Designing a nanobody against YtxJ

The nanobody covers a patch of helices and loop on the bacillithiol system protein YtxJ from Bacillaceae. This surface offers a tryptophan to pack against, an arginine to pair with, and acidic side chains that accept hydrogen bonds.

Target sequence: MSQQKIITVEEFETIAQEQQTFLIFKASTTCNISEDAFVEYNTYMSKNESLPSYYLYVQEARPLSNHIAEKYGVRHQSPQVLYVQNGEVTWNESHWRITVDSLTKHIG

Starting nanobody: QVQLVESGGGLVQAGGSLRLSCAASGSISSISPRGWYRQAPGKQRELVAAIYTGGSTFYADSVKGRFTLSRDNAKNTVYLQMNSLKPEDTAVYYCNVYTGTDYWGQGTQVTVSS

Modelled complex:
């Protein structure tokens, strides 16, 4: 799998400095919709392995989750996917709207 | 192109039941997420219930235990069974399908009299 788990703000900032384009997925460990969205995200990534992609669990990485929302000015949600291009989130989506179809339509 | 045909709205006494249907047609997957929103006069449209591609469901707190969402993939149709209806449930109910693009039905009126 090309997806890498991140936990700390330091890990994330290193990624953000080194990568121009990447995907972030925020997961929750406590809800069925997050499980279904994670399946959709992983399915999308199995067909798009060249896209750098990172995931976090909000329950274990709350400072990182808050930092991401503050840095990009995008309201926190869980589950949530954020597509970063050139230092900006150009698309984000949440909950039941995270699907292979929506990822494909907005990312490629 | 996607078309949504809603049915099942109407006038009902408090405590009664209605079943809304939303049949989807056109270029759409049978597993695309679907939901029902409602809008009461003078209020914002709100999500009532949704069913995800994996089958997980969401219900607004105000309808939990009273409303049940189900999906018939063969008919490309979702149903909202509304039981124990209250005057506060009075609204126009809109079917929504999301494929990466939102599609909306025209709405069906539900009126619950006291």
């Amino acid at each position: 799998m090309s997806q890498q788990k991140i936990i700390t703000v330091e890990e994330f900032e290193t990624i953000a400095q080194e990568q121009q384009t990447f995907l972030i997925f925020k997961a929750s460990t406590t809800c069925n919709i997050s499980e279904d969205a994670f399946v959709e995200y992983n399915t999308y990534m199995s067909k798009n392995e060249s896209l750098p992609s990172y995931y976090l669990y909000v329950q274990e990485a709350r400072p990182l989750s808050n930092h991401i929302a503050e840095k990009y000015g995008v309201r926190h949600q869980s589950p949530q996917v954020l597509y970063v291009q050139n230092g900006e989130v150009t698309w984000n989506e949440s909950h039941w709207r995270i699907t292979v179809d929506s990822l494909t339509k907005h990312i490629g | 192109q996607v078309q949504l045909v809603e049915s099942g709205g109407g006038l009902v006494q408090a405590g009664g039941s209605l079943r809304l249907s939303c049949a989807a047609s056109g270029s759409i997957s049978s597993i695309s997420p679907r939901g029902w929103y409602r809008q009461a006069p003078g209020k914002q449209r709100e999500l009532v219930a949704a069913i995800y591609t994996g089958g997980s469901t969401f219900y607004a707190d105000s309808v939990k235990g009273r409303f049940t969402l189900s999906r018939d993939n063969a008919k490309n149709t979702v149903y909202l069974q509304m039981n124990s209806l209250k005057p506060e449930d009075t609204a126009v109910y809109y079917c929504n399908v999301y494929t990466g693009t939102d599609y909306w039905g025209q709405g069906t009126q539900v009126t619950v009299s006291s």

Numbering is sequential along each chain, not by an antibody scheme. All structures and changes in binding here are predictions rather than measurements. Each trial edits the template, meaning the best design so far, and is compared with it.

Q: What is the predicted verdict on the binder edits Y52F and Y98E together?

A: Detrimental. In the template, Y52 in CDR2 lies against target D36, A37, E40, W96, I98 and T99 and hydrogen-bonds to the I98 backbone. Binder Y98 in CDR3 hydrogen-bonds to target E93 and rests on R97 and S102. The edits remove both hydroxyls and put an acid where it might repel E93. The variant cannot be placed reliably on the target, and neither edit can be singled out.

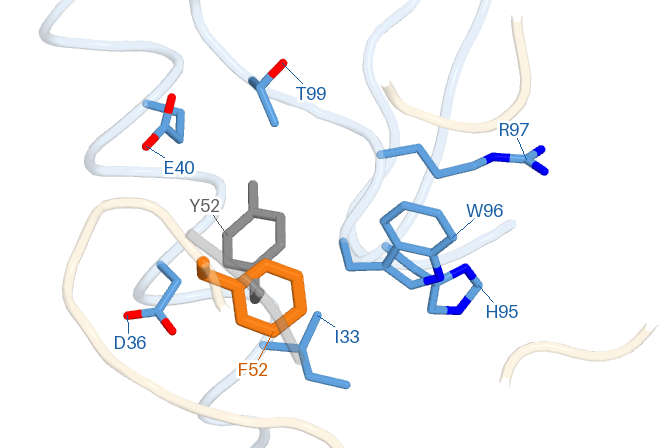
Y52F near target D36, E40 and W96, with the old side chain gray, the new one orange and target residues blue. The close-ups each come from a single predicted structure, whose polar contacts are dashed; the text follows the consensus of the predictions, so the two can differ.

Q: With G54Y and S56Y, is the nanobody expected to bind more tightly or more loosely?

A: More loosely. In CDR2, G54 only grazes target D36, while S56 hydrogen-bonds to D36 through both backbone and side chain and touches target N32. Two tyrosines may crowd this close approach, though the variant's own contacts are uncertain.

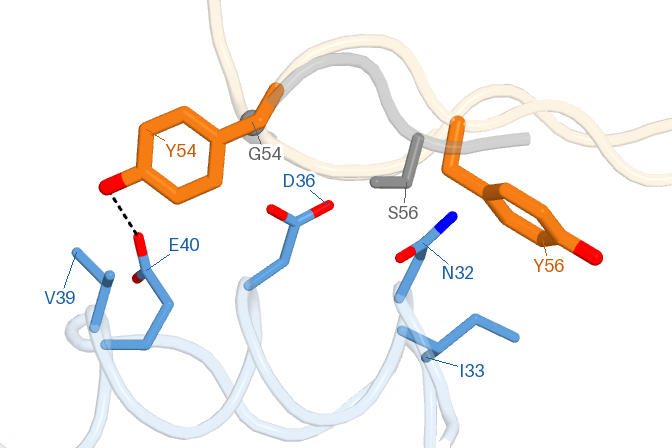
G54Y and S56Y with target N32, I33, D36 and E40.

Q: Does Y52K leave predicted binding unchanged?

A: No, it goes down. A flexible, positively charged chain replaces the ring that lies on target W96 and the hydroxyl that reaches the I98 backbone. Nearby target acids apparently do not compensate, and no dependable bound structure emerges.

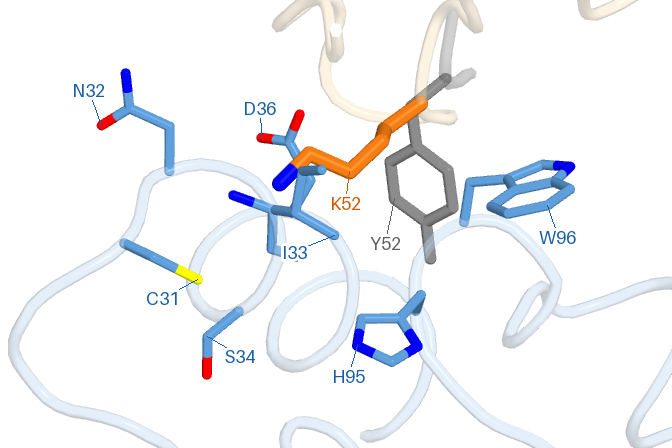
Y52K laid onto the earlier design's pose, with target I33, D36 and W96.

Q: What is the computed verdict on P33S?

A: Detrimental. P33 in CDR1 sits against target W96 and T99. Serine offers less nonpolar surface and frees the backbone, either of which could matter, but the model leaves its placement unresolved.

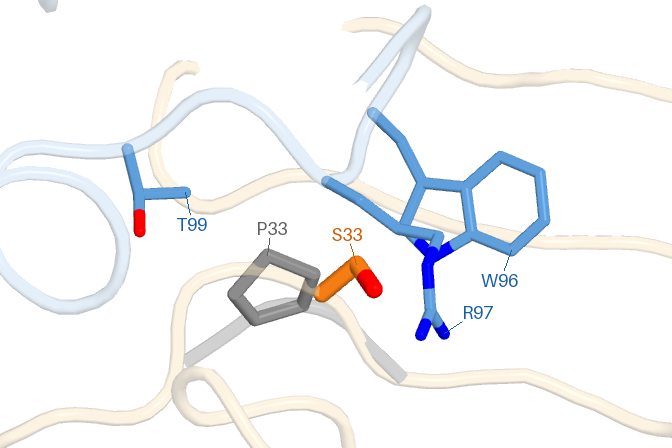
P33S laid onto the earlier design's pose, with target W96, R97 and T99.

Q: Is the Y52V variant predicted to hold the target more tightly or more loosely than the template?

A: More loosely. Valine is short and branched, and its side chain cannot replace the tyrosine's hydrogen bond to target I98. That is a plausible cause, although no trustworthy new contacts are available to support it.

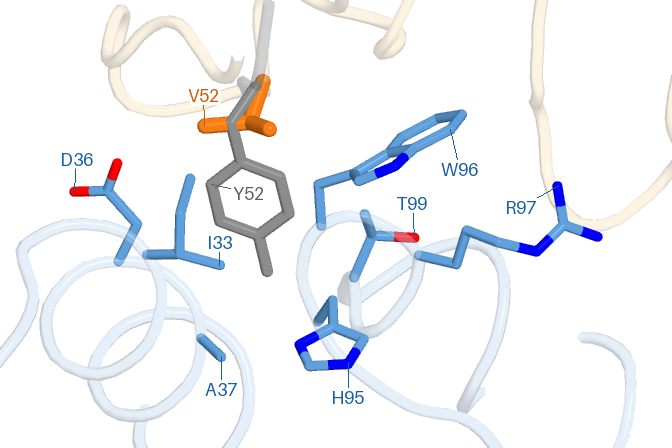
Y52V with target I33, D36, A37 and W96.

Q: Does modelled binding stay the same with P33L?

A: No, it falls. Leucine keeps the position nonpolar, yet gives no reliable fit to replace proline's contact with target W96 and T99. Taken with serine, this suggests that proline's compact shape or stiffness matters more than hydrophobicity alone.

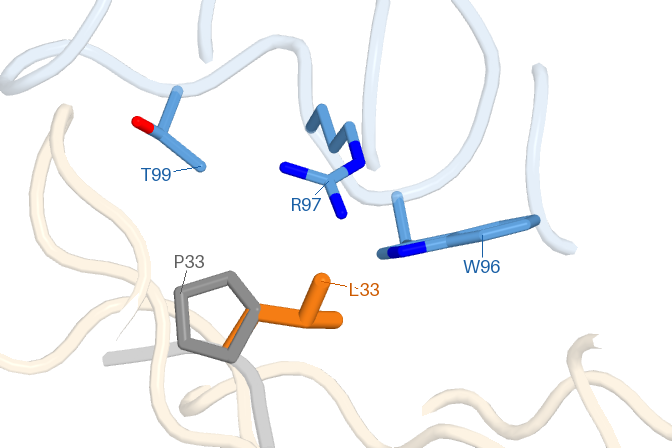
P33L with target W96, R97 and T99.

Q: What verdict does the prediction give Y52F with Y98R?

A: Detrimental. The hydroxyls that bond to target I98 and E93 are again removed. Arginine could pair with E93 but could also repel target R97, and the structure is too uncertain to tell. Both charge edits at binder position 98 come with Y52F, so their own effects remain unknown.

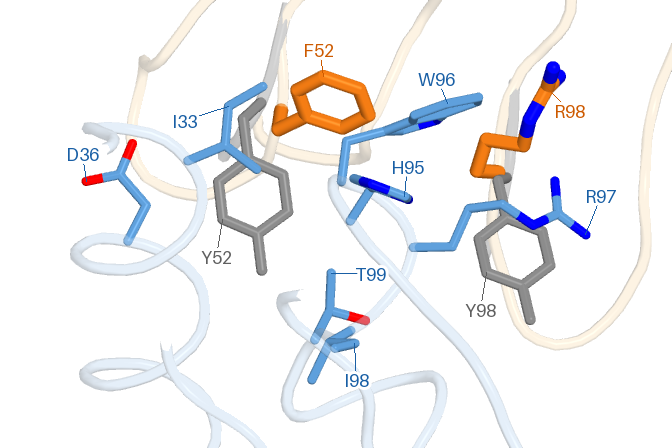
Y52F and Y98R laid onto the earlier design's pose, with target D36, W96, R97 and I98.

Q: Does Y52I tighten or loosen predicted binding?

A: It loosens it. Isoleucine has more nonpolar bulk than valine for target W96, but likewise lacks tyrosine's flat ring and hydrogen-bonding group. Where this variant docks is unclear.

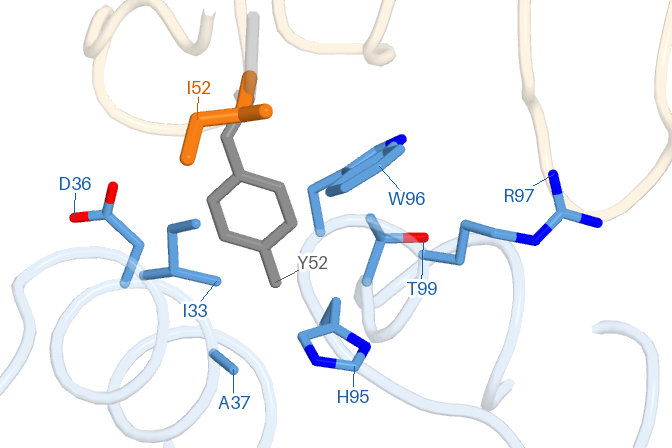
Y52I with target I33, D36, A37 and W96.

Q: Does Y52S leave computed binding unchanged?

A: No, it rises greatly, and Y52S enters the template. Serine gives up tyrosine's broad contacts and its bond to target I98. Instead it hydrogen-bonds to target D36 while still touching W96. Binder S56 gains a bond to the target N32 backbone and contact with I33, and binder F58 now meets target W96.

A small side chain probably lets CDR2 settle more snugly. Shrinking alone seems insufficient, given valine's result, so the hydroxyl's pairing with D36 likely contributes.

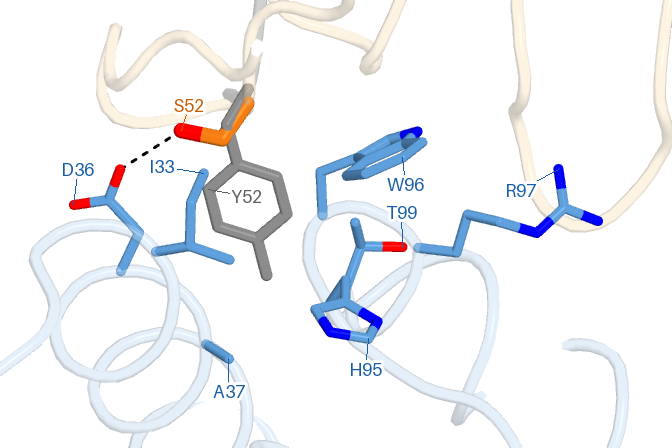
Y52S with target I33, D36, A37 and W96.

Q: What is the predicted verdict on I31R with S52Y?

A: Detrimental. I31 in CDR1 has no steady target contact, whereas R31 forms a salt bridge with target E40. The restored tyrosine trades serine's bond to D36 for bonds to the target H95 and I98 backbones, and binder F58 loses W96. Tyrosine touches more residues, but its bulk may keep a neighbor from seating.

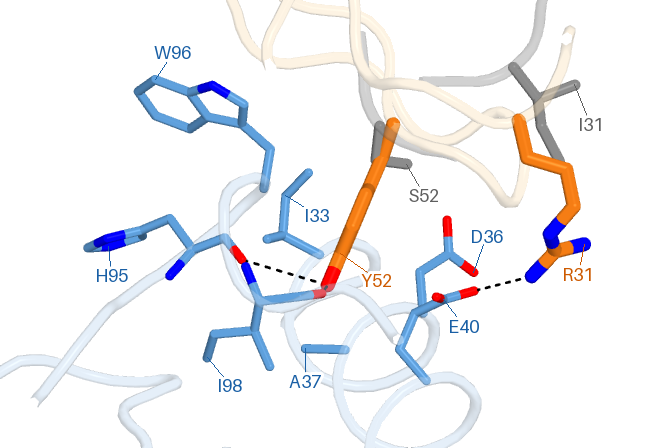
I31R and S52Y with target D36, E40, H95, W96 and I98.

Q: Would D102P be expected to bind more tightly or more loosely than the template?

A: Far more loosely. D102 in CDR3 forms a salt bridge with target R97. Proline removes the charge and constrains the backbone, and no convincing complex results. Either change could be responsible.

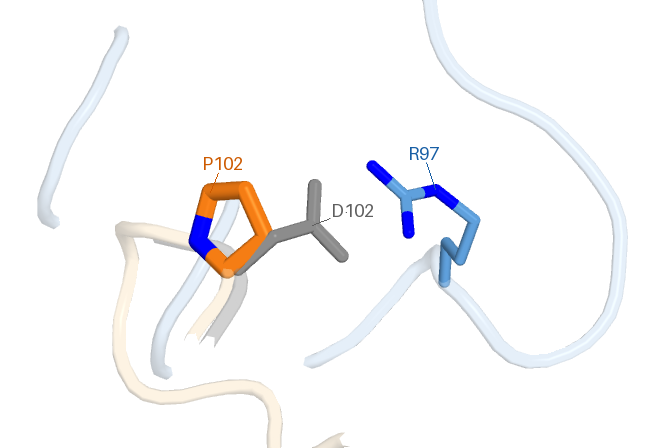
D102P laid onto the earlier design's pose, with target R97.

Q: Do I31R and R34K together leave predicted binding unchanged?

A: No, it goes up, and both edits join the template. Neither original CDR1 residue holds a steady contact with the target. Afterward, R31 only brushes target E40 and K34 still has no lasting partner. Attraction to the acidic patch may help, but the contacts do not explain the gain, and neither edit can take sole credit.

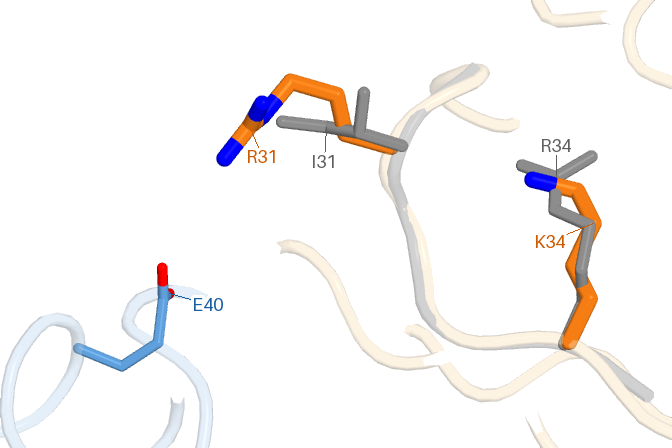
I31R and R34K with target E40.

Q: What is the modelled verdict on P33F with A50I?

A: Strongly detrimental. Binder P33 and A50, the latter in CDR2, both press small side chains against target W96. Enlarging both may leave the tryptophan too little room, though the variant has no reliable structure to show this.

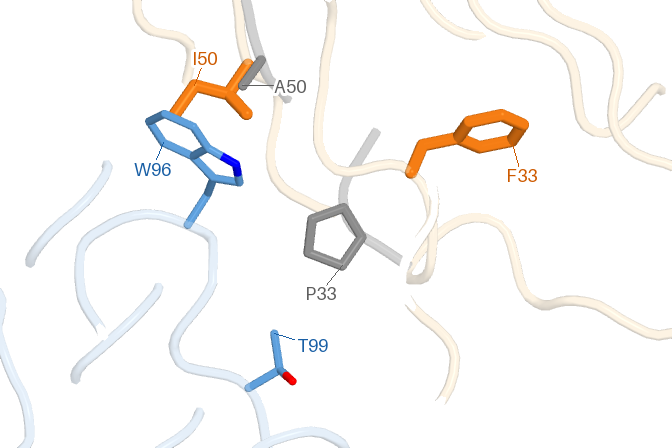
P33F and A50I laid onto the earlier design's pose, with target W96 and T99.

Q: Is predicted binding tighter or looser with F58Y?

A: Neither; it is about the same, and the template keeps F58. Both rings lie against target W96 from this CDR2 position, so the added hydroxyl appears tolerated but unhelpful.

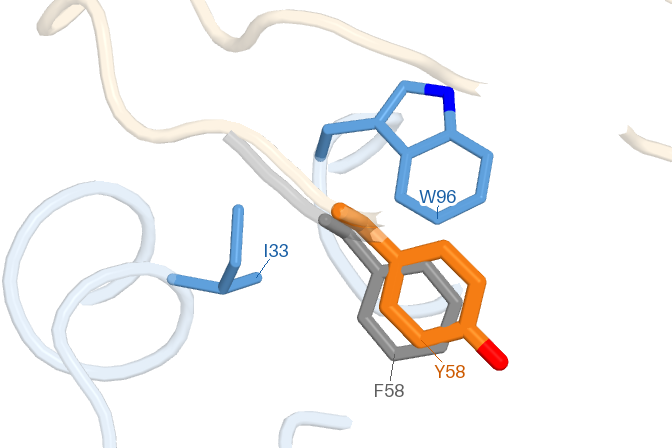
F58Y with target I33 and W96.

Q: Is computed binding unchanged by A50F with D102E?

A: No, it drops sharply. F50 still contacts target W96, E102 keeps the salt bridge to target R97, and binder Y98 gains packing against target E93. However, binder S56 loses target I33 and binder F58 loses W96, two contacts that arrived with Y52S. The larger ring may push CDR2 outward, although the longer acid could also contribute.

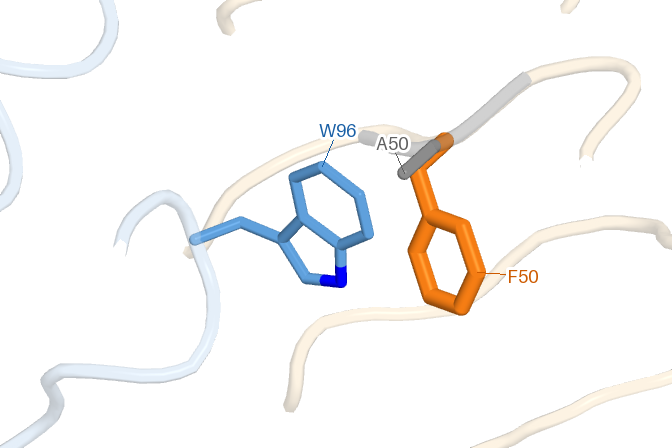
A50F with target W96.

Q: What verdict is predicted for S52L with G54T?

A: Strongly detrimental. Leucine cannot make serine's side-chain hydrogen bond to target D36, and threonine adds a branched group where glycine skims that same residue. Lost bonding and crowding are both plausible, but the new arrangement is undetermined.

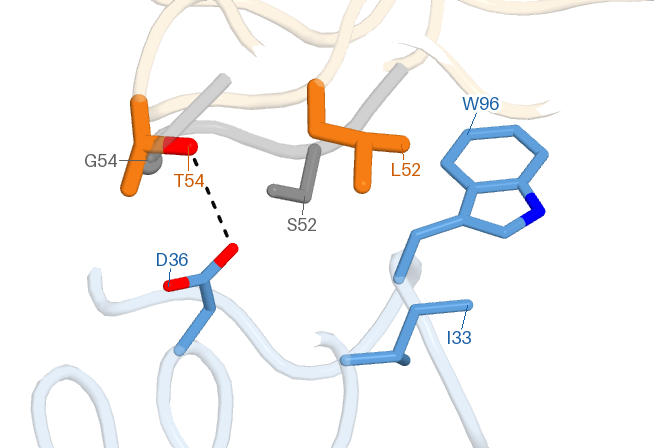
S52L and G54T with target I33, D36 and W96.

Q: Do P33G and G54F leave expected binding as it is?

A: No, it falls steeply. Glycine removes the proline ring that meets target W96 and T99, while phenylalanine adds bulk beside target D36. The variant finds no clear position on the target, and the two effects cannot be separated.

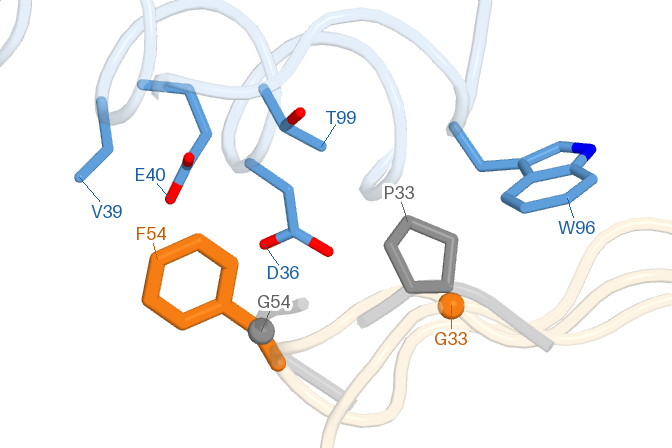
P33G and G54F with target D36, E40, W96 and T99.

The best design overall carries I31R, R34K and Y52S. It is predicted to bind far better than the starting nanobody, with moderate confidence in the modelled interface.

Final sequence: QVQLVESGGGLVQAGGSLRLSCAASGSISSRSPKGWYRQAPGKQRELVAAISTGGSTFYADSVKGRFTLSRDNAKNTVYLQMNSLKPEDTAVYYCNVYTGTDYWGQGTQVTVSS

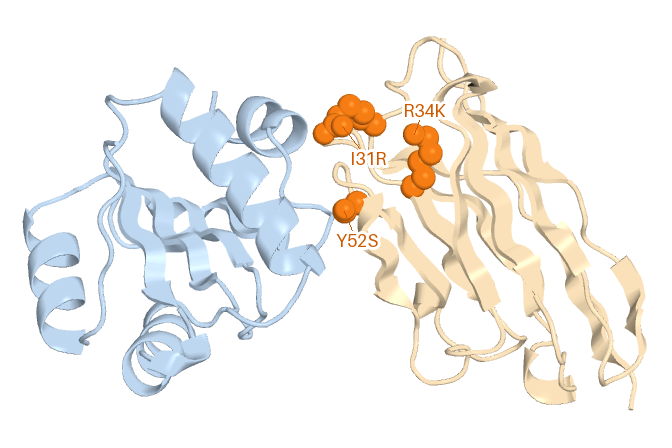
The final complex, with the target pale blue, the binder pale orange and side chains that differ from the start as orange spheres.

The predictions favor a binder that surrounds target W96 with compact P33 and A50, framework L47, and an aromatic ring at 58, either F or Y. Against the target's acids they favor small hydroxyl side chains: binder S52 and S56 bond to D36, and binder T53 bonds to E40. In CDR3, acidic D102 pairs with target R97, Y98 rests on target R97 and S102, and the G100 backbone bonds to target H106. Binder R31 and K34 are favored as a pair, for unclear reasons.

The predictions argue against replacing binder P33, putting proline at 102, or using a large or purely nonpolar side chain at 52. Extra bulk at 50, 54 or 56 and a charge at 98 also look unfavorable, though that evidence comes only from paired edits.